Designing a minibinder for a bacterial DjlA-domain protein

A helical surface that mixes nonpolar side chains with acids and bases poses a chemical problem: a binder must cover the greasy parts without stranding charged groups away from water. The target here is a bacterial co-chaperone DjlA N-terminal domain-containing protein, and the binder has 65 residues. All structures and binding effects below are inferred by computation, not observed in experiments.

Target sequence: MSPSPASLQIPASIGEVVDKITILELKAARLSGERLANVEREQQLLMACLEAAGLAVADDLFDALREINAKLWAIEDDIRALEAKQEFGDTFVALARAVYFTNDERAAVKRAINELHDSAIVEEKLYASYGDGEQAGKRLIPVQNG

Starting binder: DDDDDDDFFDPDRILRRFIKALKYMVKNGYSKEEINDFIDAIASYGEDNDYYLSKDDLKKLLKSL

Predicted complex (target, then binder):
């Protein structure tokens, strides 16, 4: 057992942090006791990260992610109901497709948050593309016919 | 608390559901375009969540069906 718990800091996009905060809000609404306290502490730490960075993410962007993640939660409930009945047909396919459609919406809002706040942060003379230090790792597979 | 799913972003479970849906689509006459669109979506979801399941892996899985 180590003398103190390990703590890591990793780079994260602003949209990723907002997204996680909205997911924690949904979890908090369904938890109590120690589990609720753990979720609230994590949410408070993430909010503090935004504040320390001087970021004021607009309420409408927060609300968009709240709504999207609530929709994903509802789709999960519907899929679990079909799984309990072992119904893996056309309705199951439709719900599975709804997951990825809704995830695309989520990604679009996260990108909007990132673009808004990257511009506000680095407007002087920095412009970032995919920087040299992070070009390893992403495997791109070209789109092909068939 | 209850059997509430506080892990509703479990990517492993979600990807298994995608694969199950994909198998059904192949066996039940969905068009090649619908199937390919779904493969692209699964691969995109996997990339967003740091999974190793690429479009090539999914196409290999389809050939095994």
């Amino acid at each position: 057992m180590s003398p103190s718990p390990a703590s890591l800091q990793i780079p994260a996009s602003i949209g990723e942090v907002v997204d996680k905060i909205t997911i924690l809000e949904l979890k908090a609404a369904r938890l109590s006791g120690e589990r609720l306290a753990n979720v609230e502490r994590e949410q408070q730490l993430l909010m503090a990260c935004l504040e320390a960075a001087g970021l004021a993410v607009a309420d409408d962007l927060f609300d968009a992610l709240r709504e999207i993640n609530a929709k994903l939660w509802a789709i999960e409930d519907d899929i679990r109901a079909l799984e309990a009945k072992q119904e893996f047909g056309d309705t199951f396919v439709a719900l599975a497709r709804a997951v990825y459609f809704t995830n695309d919406e989520r990604a679009a809002v996260k990108r909007a948050i990132n673009e808004l706040h990257d511009s506000a942060i680095v407007e002087e003379k920095l412009y970032a593309s995919y920087g040299d230090g992070e070009q390893a790792g992403k495997r791109l597979i070209p789109v092909q016919n068939g | 608390d209850d059997d509430d799913d506080d892990d509703f972003f479990d990517p492993d479970r979600i990807l298994r559901r995608f694969i199950k849906a994909l198998k059904y689509m192949v066996k039940n006459g969905y068009s090649k375009e619908e199937i390919n669109d779904f493969i692209d979506a699964i691969a995109s979801y996997g990339e967003d969540n740091d999974y190793y399941l690429s479009k090539d892996d999914l196409k290999k899985l389809l050939k095994s069906l």

Each design makes substitutions in the reference, the best binder so far, which is initially the starting sequence.

The first design changes D to P at position 6 and F to L at position 9, in the binder's opening loop. Predicted binding is stronger, and this becomes the reference. Position 6 gives up a backbone hydrogen bond to target K27, and the smaller L9 leaves target I23, N69 and L72. The pose shifts, bringing binder F18 against target Y100. That repositioning may matter more than the local losses.

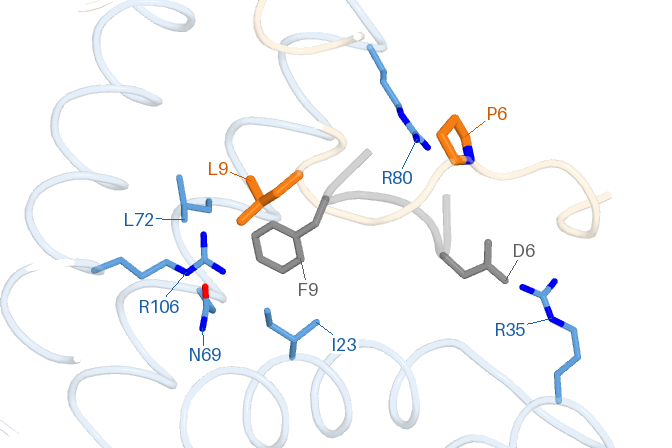
F9L and D6P near target I23, N69, L72 and R106, with old side chains gray, new ones orange and target residues blue. Dashes in these pictures mark polar contacts in a single prediction; the text follows the consensus of the predictions, so the two can differ.

Next come R to G at position 13 and M to Q at position 25, in the first helix, with Y to H at loop position 30. Predicted affinity falls sharply. M25 and Y30 had covered target V93, and Y30 had hydrogen-bonded to target D90; their polar replacements only graze the surface. The pose moves and binder F18 loses target Y100. Glycine may also destabilize the helix.

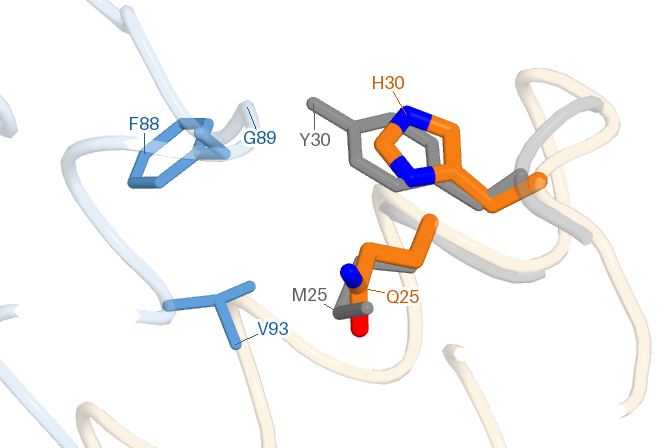
Y30H and M25Q near target F88, G89 and V93, with the old binder overlaid on the new pose.

A design with D to N at position 2, Y to F at position 30 and Y to Q at position 45 underperforms badly in silico. No reliable pose emerges, so its contacts cannot be read. D2 and Y45 had only brushed the target, which casts suspicion on position 30: phenylalanine lacks the hydroxyl that bonded to target D90.

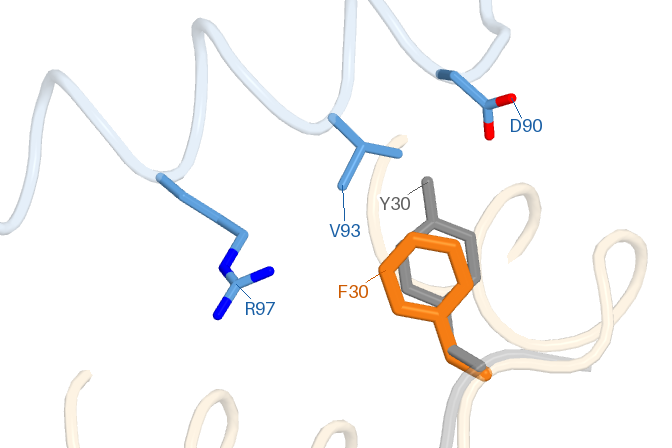
Y30F overlaid on the earlier design's pose, near target D90, V93 and R97.

With R to Y at position 17, K to V at position 20 and A to G at position 41, predicted affinity rises, and all three substitutions enter the reference. R17 had formed salt bridges with target E76 and E83 but sat near the like-charged R80. Y17 packs against target I79, R80 and F92 and hydrogen-bonds to E83, plausibly easing that repulsion. V20 keeps the contacts with target F88 and F92. In the second helix, G41 draws back from target Y100, which binder F38 now contacts. Credit cannot be divided among the three.

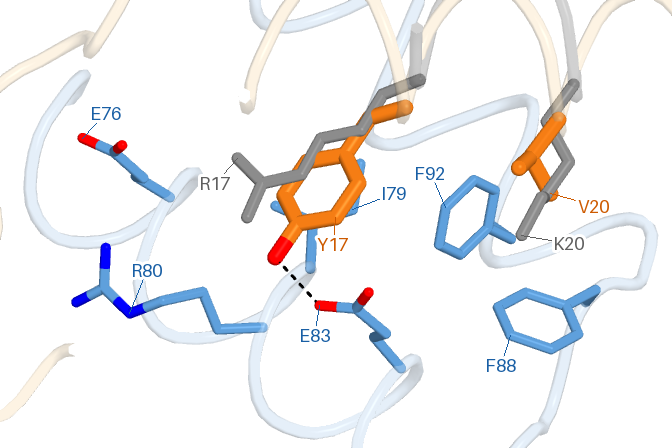
R17Y and K20V among target E76, I79, R80, E83, F88 and F92.

Changing R to W at position 13, R to I at position 16 and F to L at position 18 makes predicted binding weaker. The arginines' salt bridges to target E76 and E83 disappear. Where F18 spanned target A96, V99 and Y100, L18 reaches only A96, suggesting that this nonpolar patch needs a larger side chain.

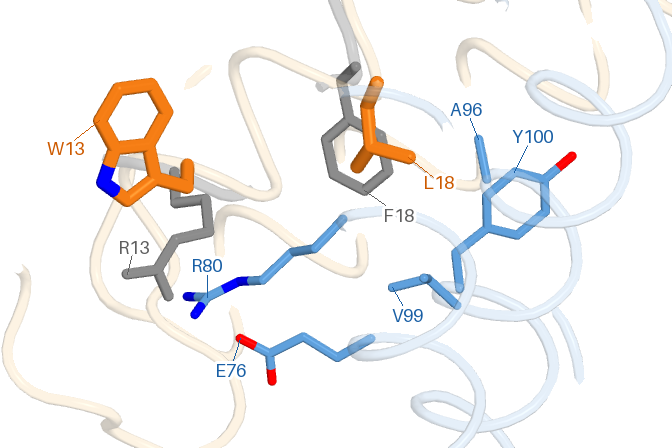
F18L and R13W near target E76, R80, A96, V99 and Y100.

Substituting D to G at position 1 and D to Y at position 7 leaves predicted affinity about level, so the reference stays. These loop aspartates only skimmed target R35 and E76, and the new tyrosine finds little to hold.

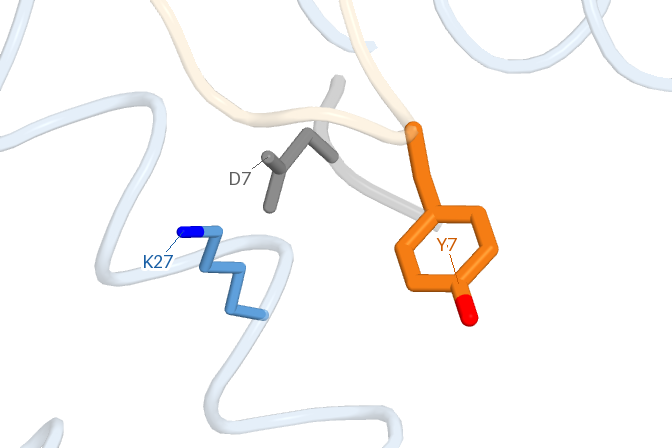
D7Y shown with target K27.

The next design, F to R at position 8 and Y to R at position 17, performs much like the reference in silico. R8 abandons target I23, N69 and L72 but keeps W73 and forms a salt bridge with D77. R17 again pairs with target E76 and E83. New ion pairs may offset the lost packing, and tyrosine at 17 appears replaceable.

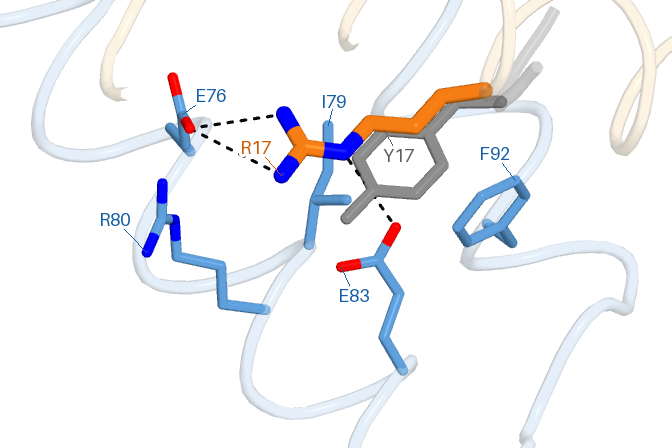
Y17R among target E76, I79, R80, E83 and F92.

Three first-helix substitutions follow: F to I at position 18, A to V at position 21 and Y to L at position 24. Predicted affinity decreases. I18 has no stable hold on the target, again pointing to the aromatic ring. V21 touches the same target F92 and V93 as alanine did, while L24 keeps much of its packing but cannot hydrogen-bond to target D90.

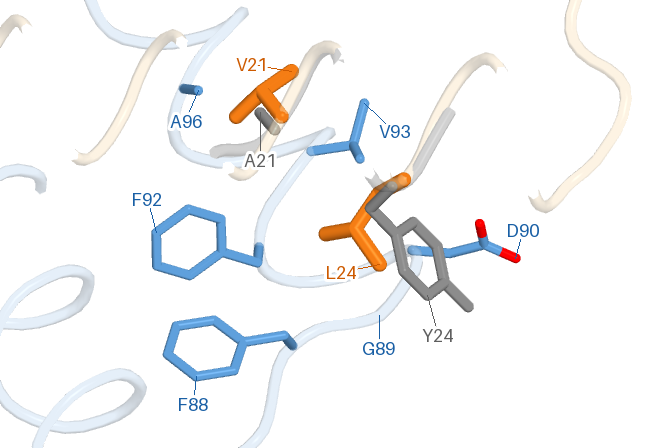
Y24L and A21V near target F88, G89, D90, F92, V93 and A96.

Combining Y to P at position 17 with S to T at position 44 also gives weaker predicted binding. P17 retains target I79 and F92 but loses R80 and E83, and proline tends to disrupt helices. In the second helix, S44 had hydrogen-bonded to target D104 and K125. T44 makes neither bond, perhaps because its added methyl fits poorly.

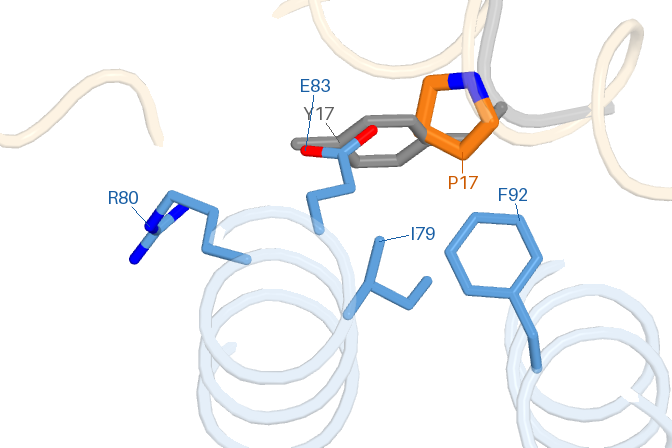
Y17P near target I79, R80, E83 and F92.

For D to W at position 3 and N to D at position 49, both in loops, predicted binding is essentially unchanged. W3 finds a contact with target R35. Position 49 trades hydrogen bonds to target N103 and R106 for a salt bridge with R106. The added contacts do not earn a place in the reference.

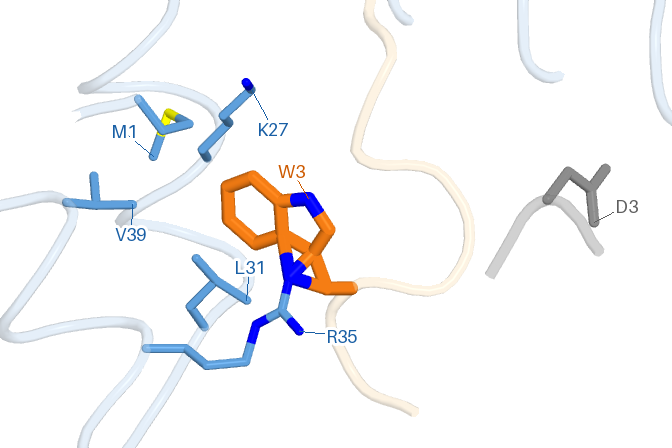
D3W near target K27, L31 and R35, with the old binder overlaid on the new pose.

In the second helix, G to K at position 41, E to Q at position 47 and D to N at position 48 together hold predicted affinity steady. Both acids had contacted target K125, D48 through a salt bridge, and the amides let go. Binder S44 also loses a hydrogen bond to K125. Possible compensation comes from K41 packing against target Y100 and from removing a negative charge beside target D104.

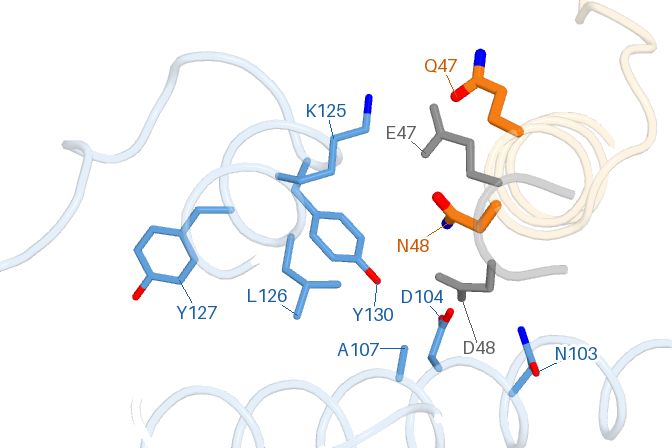
D48N and E47Q near target N103, D104 and K125.

A design carrying R to K at position 16 and Y to K at position 24 roughly ties the reference in silico. K16 preserves the salt bridge to target E83. K24 keeps only target F88, giving up G89, D90 and V93, so the tyrosine's broad footprint seems dispensable.

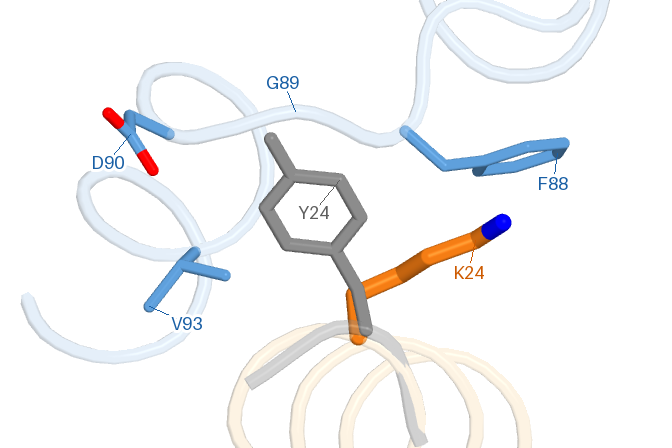
Y24K near target F88, G89, D90 and V93.

Predicted affinity likewise moves little after D to S at position 1, Y to V at position 17 and N to Q at position 49. The pose shifts, binder R13 takes over target E83 from binder R16, and Q49 still bonds to target N103. V17 holds just target I79 and F92, as proline did. The earlier decline therefore more likely involves proline's backbone or the change at position 44 than the missing ring.

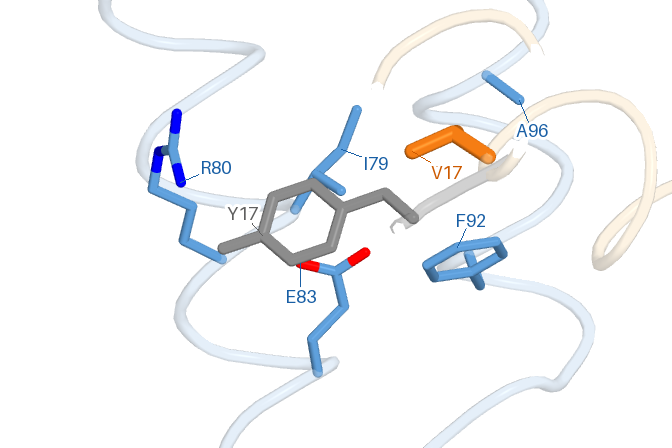
Y17V near target I79, R80, E83, F92 and A96.

When A to V at position 21 is paired with S to N at position 44, predicted affinity falls. V21 adds target A96 to its contacts, but a branched side chain may crowd this close approach between helices. N44 loses the hydrogen bonds to target D104 and K125. Both positions have now featured in two underperforming designs, although neither has been changed alone.

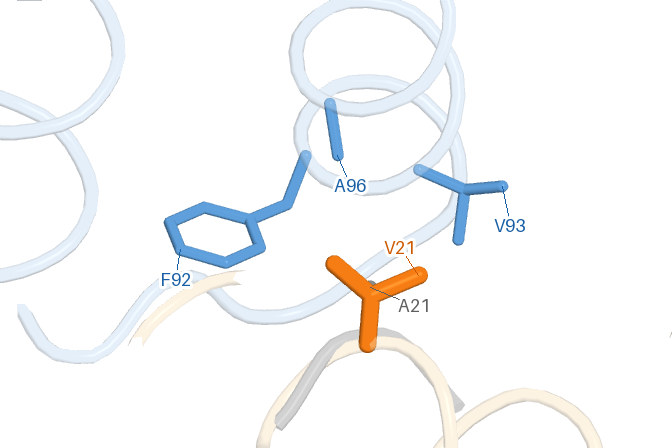
A21V against target F92, V93 and A96.

The substitutions D to W at position 1 and P to Y at position 6 make no clear difference to predicted binding. W1 has no lasting contact, while Y6 rests against target W73. Extra aromatic surface on this loop seems to add little.

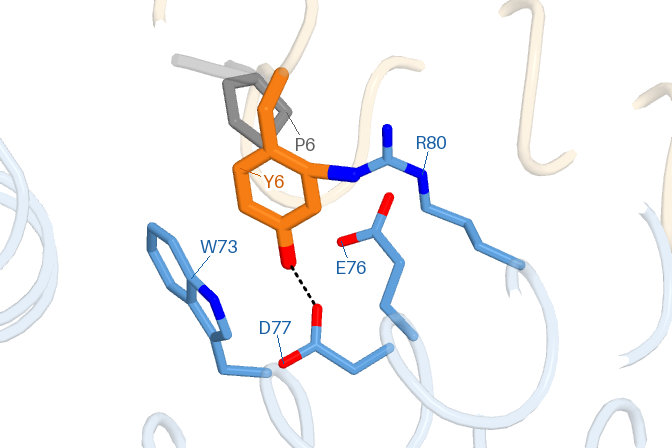
P6Y near target W73, E76, D77 and R80.

With R to Q at position 13 and Y to E at position 24, predicted affinity stays about the same. Q13 gives up the salt bridge to target E76 but also removes a positive charge near target R80. E24, like lysine, touches only target F88. This suggests that the earlier declines involving these positions do not stem simply from losing R13 or Y24.

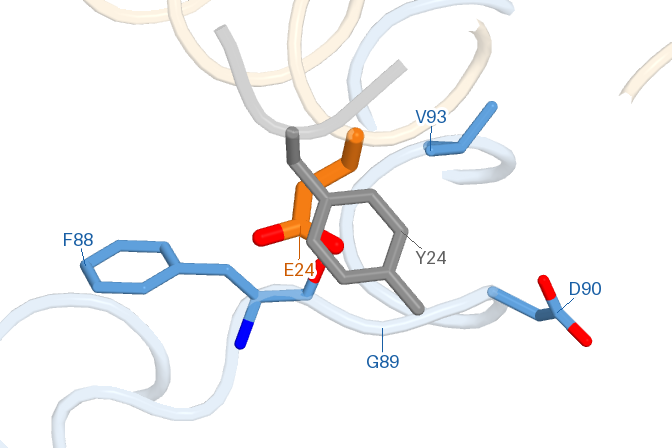
Y24E near target F88, G89, D90 and V93.

A design with L to F at position 9, V to K at position 20 and D to E at position 37 performs on a par with the reference in silico. F9 packs against target I23, N69, L72 and R106. K20 keeps target F88 and F92 and pairs with E83, which binder R16 and Y17 cease to bond. E37 reaches target R139. Two starting residues thus return without evident cost, so the earlier gains are hard to pin on either position.

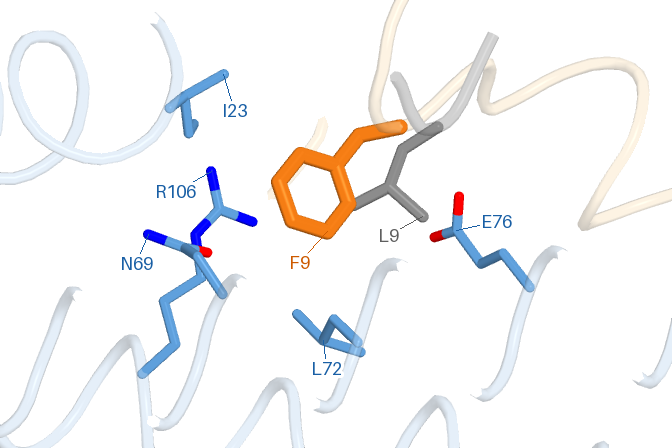
L9F near target I23, N69, L72, E76 and R106.

The best design overall is the reference carrying P6, L9, Y17, V20 and G41. Its predicted binding is far stronger than that of the starting binder, and its modelled interface is confident.

Final binder: DDDDDPDFLDPDRILRYFIVALKYMVKNGYSKEEINDFIDGIASYGEDNDYYLSKDDLKKLLKSL

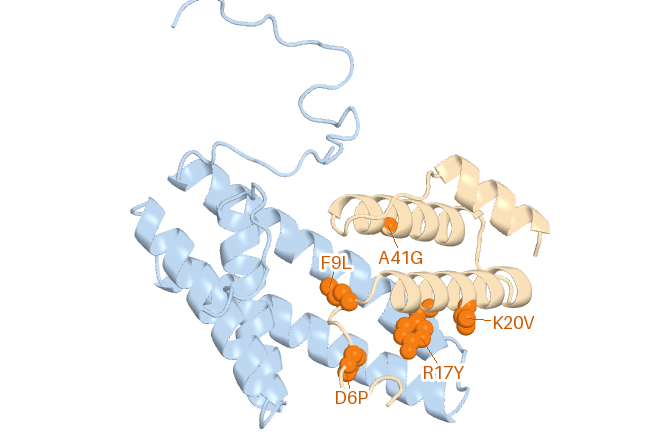
The final complex, with the target pale blue, the binder pale orange and side chains that differ from the start as orange spheres.

The predictions favor a binder that covers the target's nonpolar stretch from F92 to Y100 and places hydrogen bonds at its edges. Although no substitution was tested alone, the pattern supports phenylalanine at binder position 18 against target A96, V99 and Y100, a small alanine at 21 against F92 and V93, tyrosine at 30 bonding to D90, and serine at 44 beside D104 and K125. Binder M25 and Y45 are also worth keeping, and F38 adds untested aromatic packing. Position 17 accepts tyrosine, arginine or valine against target I79 and F92, and 20 accepts valine or lysine. The opening loop and positions 24 and 47 to 49 tolerate varied chemistry, and individual salt bridges appear exchangeable. The changes to avoid, on these predictions, are aliphatic residues at 18, added bulk at 21 or 44, loss of the tyrosine at 30, and glycine at 13 or proline at 17 within the first helix.